Biochemist: The target is the ribosomal silencing factor RsfS from Alphaproteobacteria: MQPRDSADVVLDLILKRLDDMKAEETVTIDLRGKSAFSDYMVITTGRSNRHVGSLAETVAKGLKESGNKKLHIEGLPNCDWVLIDTGEVIVHVFRPEVREFYNLERLWTQSPGDDKIELKAV

The starting nanobody is: EVQLVESGGGLVQPGGSLTLSCAASGFTSSIAFMAWYRQAPGKKRELVAGVPVDYLIEYMDSVKGRFTISRDNAKNSVYLQMNSLRAEDTAVYYCAASSWSNPLKEYWGQGTLVTVSS

Structural biologist: All structures and changes in binding here are computed, not measured.

Biochemist: Numbering each chain sequentially, do the binder substitutions leucine 56 to methionine and proline 103 to isoleucine push affinity up or down?

Structural biologist: Down, by prediction. Neither version is placed reliably on the target, so contacts cannot explain it. The starting design remains the current lead.

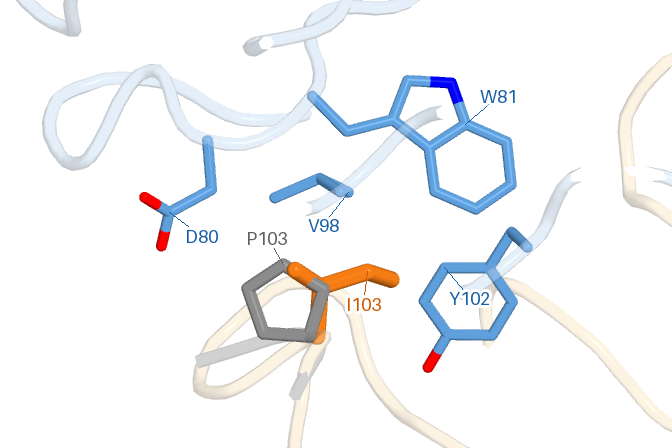
Proline 103 to isoleucine, with the old side chain gray, the new orange, and target Asp80, Trp81, Val98 and Tyr102 blue. Only one of the repeated predictions is pictured each time, with dashes for its possible hydrogen bonds; the text follows the consensus of the predictions, so the two can differ.

Biochemist: Is aspartate 54 to glycine with tyrosine 55 to phenylalanine, in CDR2, an upgrade or a downgrade?

Structural biologist: A large predicted upgrade, and both carry forward. A credible pose emerges, with Phe55 against target Ile90 and Gly54 grazing it. Shedding charge and polarity may suit that hydrophobic spot, though neither substitution is tested alone.

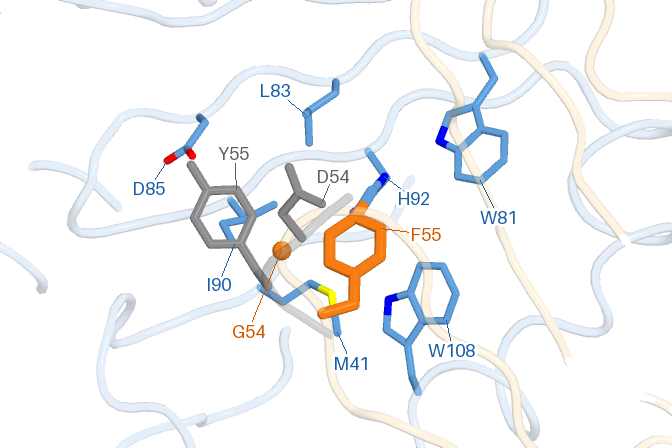
Aspartate 54 to glycine and tyrosine 55 to phenylalanine, near target Asp85, Ile90 and His92.

Biochemist: What happens to affinity with proline 52 to tyrosine and phenylalanine 55 back to tyrosine?

Structural biologist: Predicted affinity rises, making this the current lead. Pro52 had no consistent partner, whereas Tyr52 lies against target Tyr102 and Leu104 and hydrogen-bonds to Arg106. Tyr55 keeps target Ile90, adding Leu119 and a backbone hydrogen bond with Lys120. The pose shifts, bringing binder Val53 onto target Trp81 and His92 but costing a bond to Asn78. The broader contact probably helps.

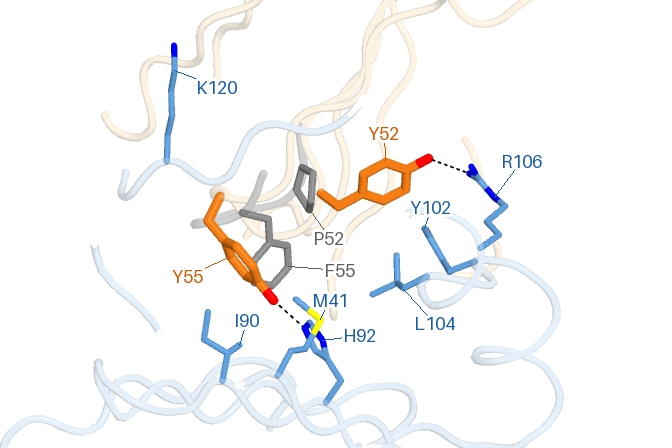
Proline 52 and phenylalanine 55 to tyrosine, near target Ile90, Tyr102 and Arg106, with the old binder overlaid on the new pose.

Biochemist: Does proline 103 to isoleucine alone, in CDR3, move affinity up or down?

Structural biologist: Down in the model, so proline stays. Isoleucine retains target Trp81, Val98 and Tyr102 but loses Asp80, and binder Ala32 and Ser98 lose contacts while others form. Proline's rigid ring may hold the loop in shape.

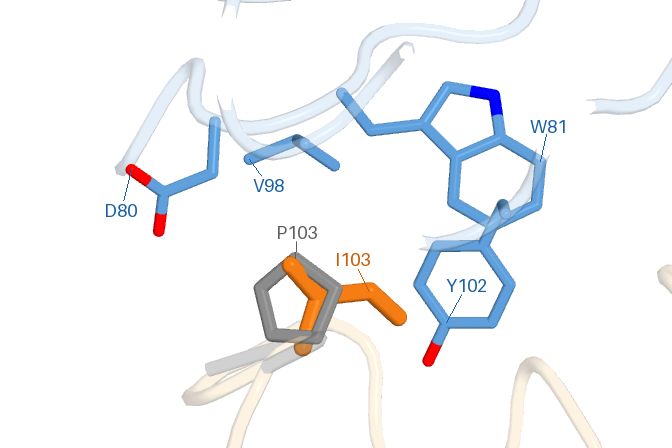
Proline 103 to isoleucine, beside target Asp80, Trp81 and Tyr102.

Biochemist: Is serine 98 to glycine with proline 103 to leucine an upgrade or a downgrade?

Structural biologist: A steep computed downgrade, without a dependable pose. In the current lead, Ser98 and the Pro103 backbone both hydrogen-bond to target Tyr102. Removing a hydroxyl and a ring together could leave CDR3 too flexible.

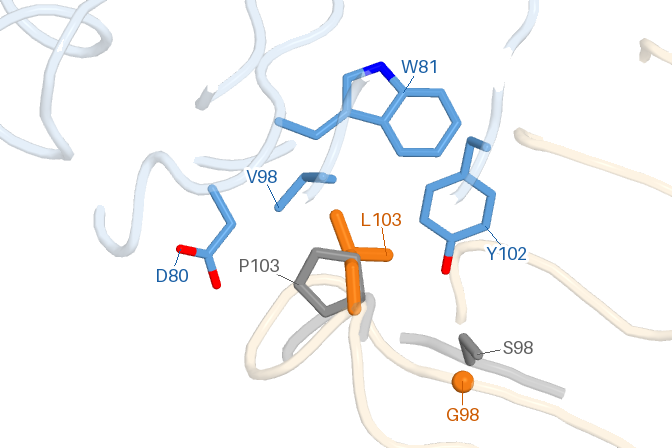
Serine 98 to glycine and proline 103 to leucine, near target Trp81 and Tyr102.

Biochemist: What does tryptophan 100 to tyrosine do to affinity?

Structural biologist: Predicted affinity holds steady, and the current lead keeps tryptophan. Either ring rests on target Glu74, Gly75, Trp81 and Leu83, so a smaller aromatic seems sufficient at this CDR3 position.

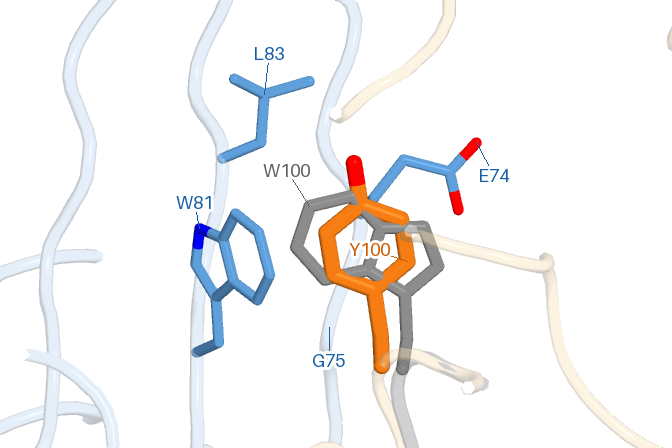
Tryptophan 100 to tyrosine, beside target Glu74, Trp81 and Leu83.

Biochemist: Do isoleucine 57 to histidine and proline 103 to lysine send affinity up or down?

Structural biologist: Far down, by prediction, and the placement becomes uncertain. Ile57, in CDR2, had paired backbones with target Glu118 and touched Lys120. Histidine might disturb that pairing, or lysine's charge might suit target Trp81 and Val98 poorly.

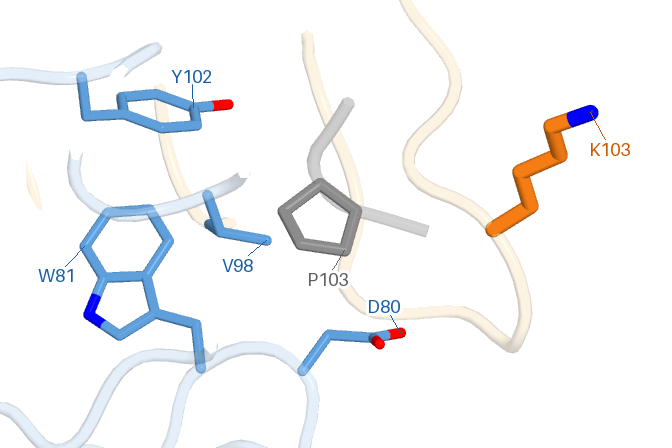
Proline 103 to lysine, overlaid on the earlier pose near target Trp81 and Val98.

Biochemist: Is changing both leucine 104 and glutamate 106 to tryptophan an upgrade or a downgrade?

Structural biologist: A large modelled downgrade, with no trustworthy pose. Both original CDR3 residues lean on target Phe101, and the leucine also meets Glu97 and Val98. Two bulky rings may not fit against that helix.

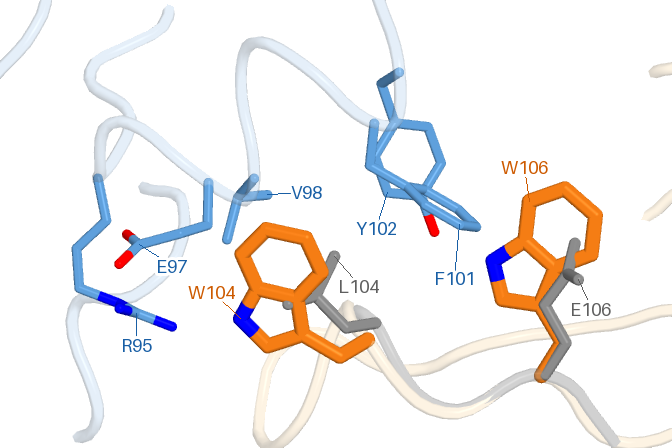
Leucine 104 and glutamate 106 to tryptophan, overlaid on the earlier pose near target Glu97, Val98 and Phe101.

Biochemist: What happens with glycine 54 to serine and glutamate 58 to arginine?

Structural biologist: Expected affinity falls sharply. Glu58 formed a salt bridge with target Arg106 and touched Leu107. Arginine instead meets target Asp115 and puts positive charge beside Arg106, which also loses its bond to binder Tyr52. Repulsion is plausible, but Ser54 may share the blame despite gaining a backbone bond with target Val122.

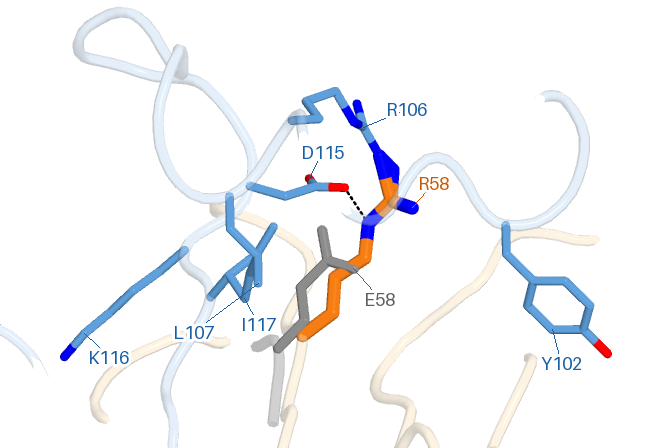
Glutamate 58 to arginine, near target Arg106, Leu107 and Asp115.

Biochemist: Up or down for serine 30 to leucine, in CDR1, with serine 98 to tyrosine?

Structural biologist: Far down in the prediction, which cannot settle on a pose. The serines had hydrogen-bonded to target Glu74 and Tyr102, respectively. Larger replacements may break those bonds and crowd the interface.

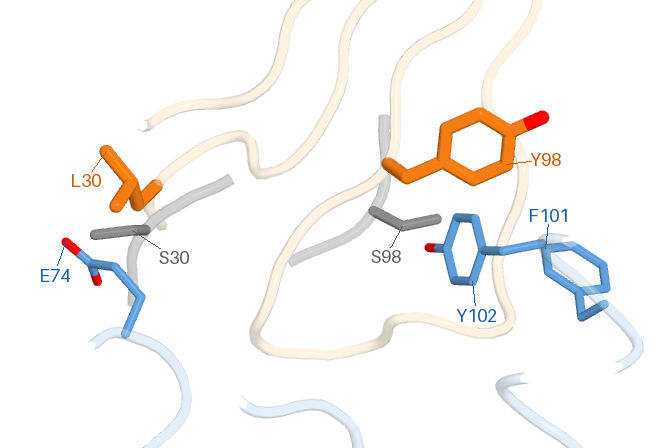
Serine 30 to leucine and serine 98 to tyrosine, near target Glu74, Phe101 and Tyr102.

Biochemist: Is phenylalanine 33 to aspartate with tryptophan 100 to alanine an upgrade or a downgrade?

Structural biologist: A severe predicted downgrade, again without reliable placement. Phe33, in CDR1, had covered target Tyr102, and Trp100 the patch around target Trp81. Stripping both rings probably removes too much hydrophobic contact, though their shares cannot be separated.

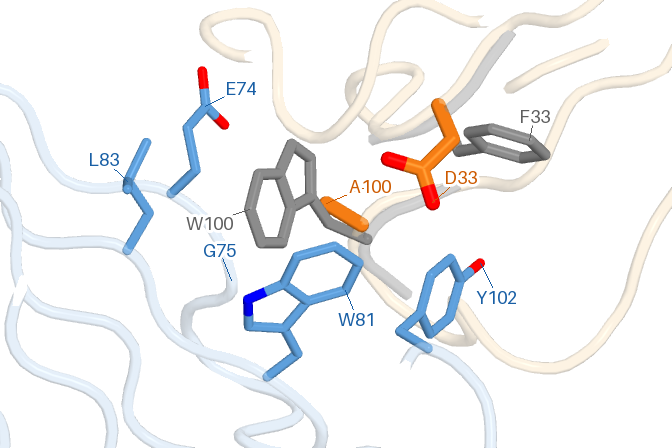
Phenylalanine 33 to aspartate and tryptophan 100 to alanine, overlaid on the earlier pose near target Trp81 and Tyr102.

Biochemist: How does affinity respond to tyrosine 55 to serine with tryptophan 100 to phenylalanine?

Structural biologist: Computed affinity is about level, so the current lead stands. Phe100 keeps tryptophan's partners. Ser55, however, gives up target Ile90 and Leu119 and only brushes Lys120, while binder Val53 and Pro103 also lose contacts. The contacts don't explain why this costs so little.

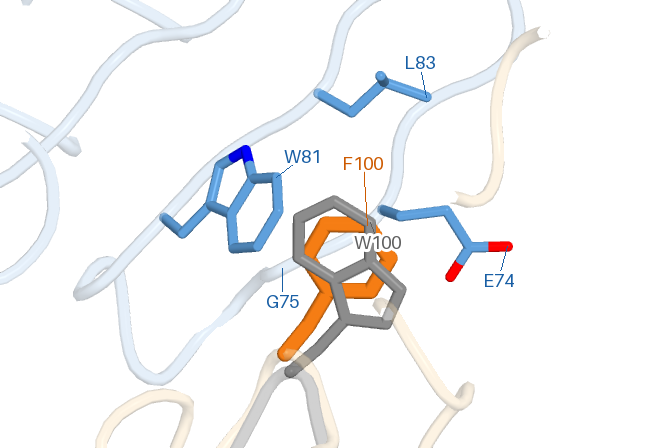
Tryptophan 100 to phenylalanine, beside target Glu74, Trp81 and Leu83.

Biochemist: Do glycine 54 to leucine and proline 103 to methionine push affinity up or down?

Structural biologist: A long way down, the model says. Yet Leu54 gains target Leu83 and a backbone bond with Val122, and Met103 keeps proline's partners. Binder Ala32 leaves target Trp81, but the contacts offer little explanation. Perhaps the loops need the backbone shapes that glycine and proline favor.

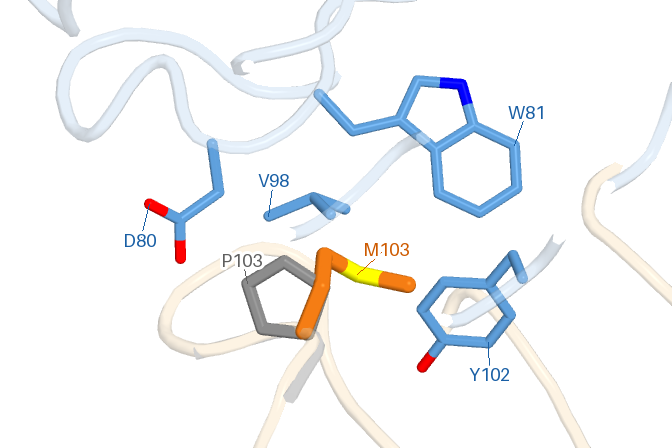
Proline 103 to methionine, beside target Asp80, Trp81 and Tyr102.

Biochemist: Is valine 53 to alanine, in CDR2, an upgrade or a downgrade?

Structural biologist: A large predicted upgrade, and it becomes the current lead. Valine touched target Trp81 and His92, whereas alanine touches Trp81 and Leu83. Binder Tyr55 now reaches target Phe37, although binder Ser98 loses its hydrogen bond. The smaller side chain may let CDR2 sit more snugly against the target's strands.

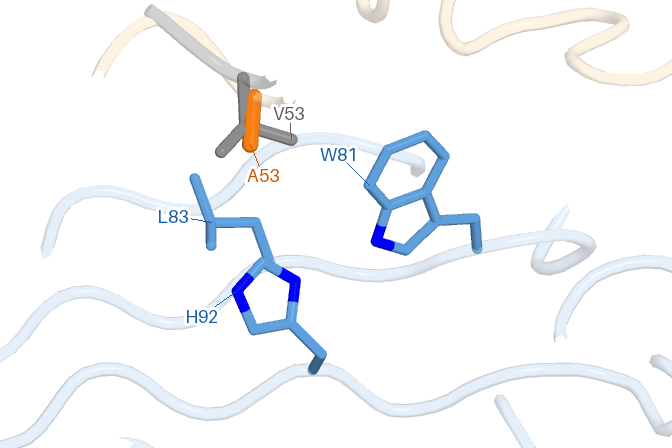
Valine 53 to alanine, beside target Trp81, Leu83 and His92.

Biochemist: What happens with glycine 54 to serine and leucine 104 to phenylalanine?

Structural biologist: Modelled affinity falls steeply. In the current lead, Gly54 makes a backbone hydrogen bond with target Val122, which serine merely skims. Phe104 keeps target Glu97 and Phe101 but loses Val98.

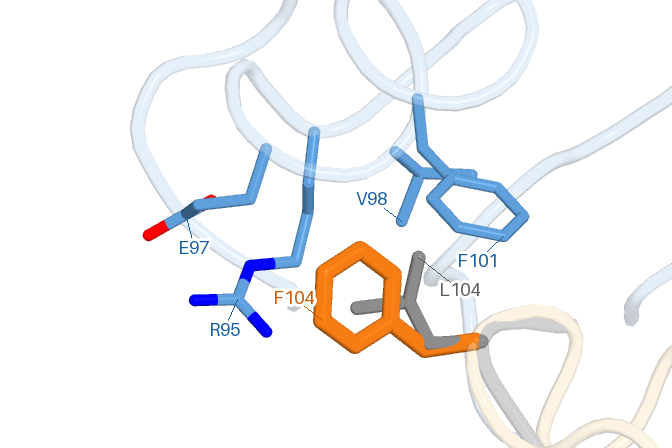
Leucine 104 to phenylalanine, near target Glu97, Val98 and Phe101.

Biochemist: And leucine 104 to phenylalanine alone, up or down?

Structural biologist: Down by prediction, though less steeply, suggesting that serine added to the previous step's loss. The ring keeps leucine's partners, but binder Ala53 loses target Trp81 and binder Tyr59 loses target Glu118. Its bulk may nudge the nanobody out of position, and leucine stays.

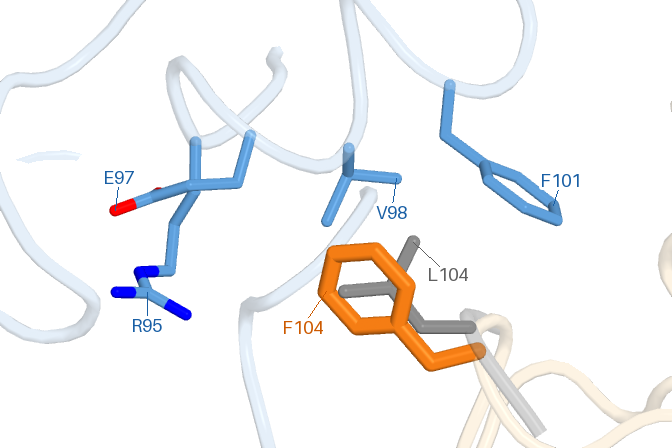
Leucine 104 to phenylalanine, beside target Arg95, Glu97, Val98 and Phe101.

Biochemist: Which design ranks best overall?

Structural biologist: The one carrying Tyr52, Ala53 and Gly54, predicted to bind far better than the start: EVQLVESGGGLVQPGGSLTLSCAASGFTSSIAFMAWYRQAPGKKRELVAGVYAGYLIEYMDSVKGRFTISRDNAKNSVYLQMNSLRAEDTAVYYCAASSWSNPLKEYWGQGTLVTVSS

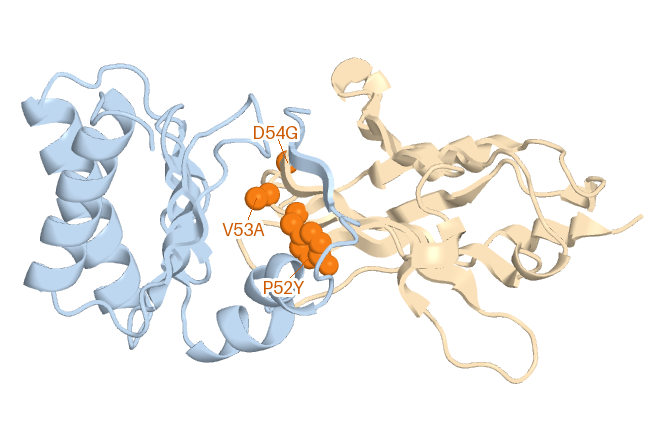
The final complex, with the target pale blue, the binder pale orange and side chains differing from the start as orange spheres.

Biochemist: What does this target want from a binder?

Structural biologist: The predictions favor a CDR2 whose positions 54, 55, 57 and 59 pair backbones with the target's Lys116 to Val122 stretch, with small residues at 53 and 54. Binder Tyr52 and an acidic Glu58 engage target Arg106, while binder Tyr55 and Leu56 cover hydrophobic surface, though serine at 55 is tolerated in one pairing.

They also favor an aromatic at binder position 100 against target Trp81 and Leu83, Phe33 and Pro103 against target Tyr102, and leucine at 104 against target Phe101. They disfavor replacing Pro103 or enlarging binder Leu104. On the weaker evidence of paired substitutions, they also discourage positive charge at 58, a side chain at 54, bulk at 30 and 98, and stripping the rings from 33 and 100.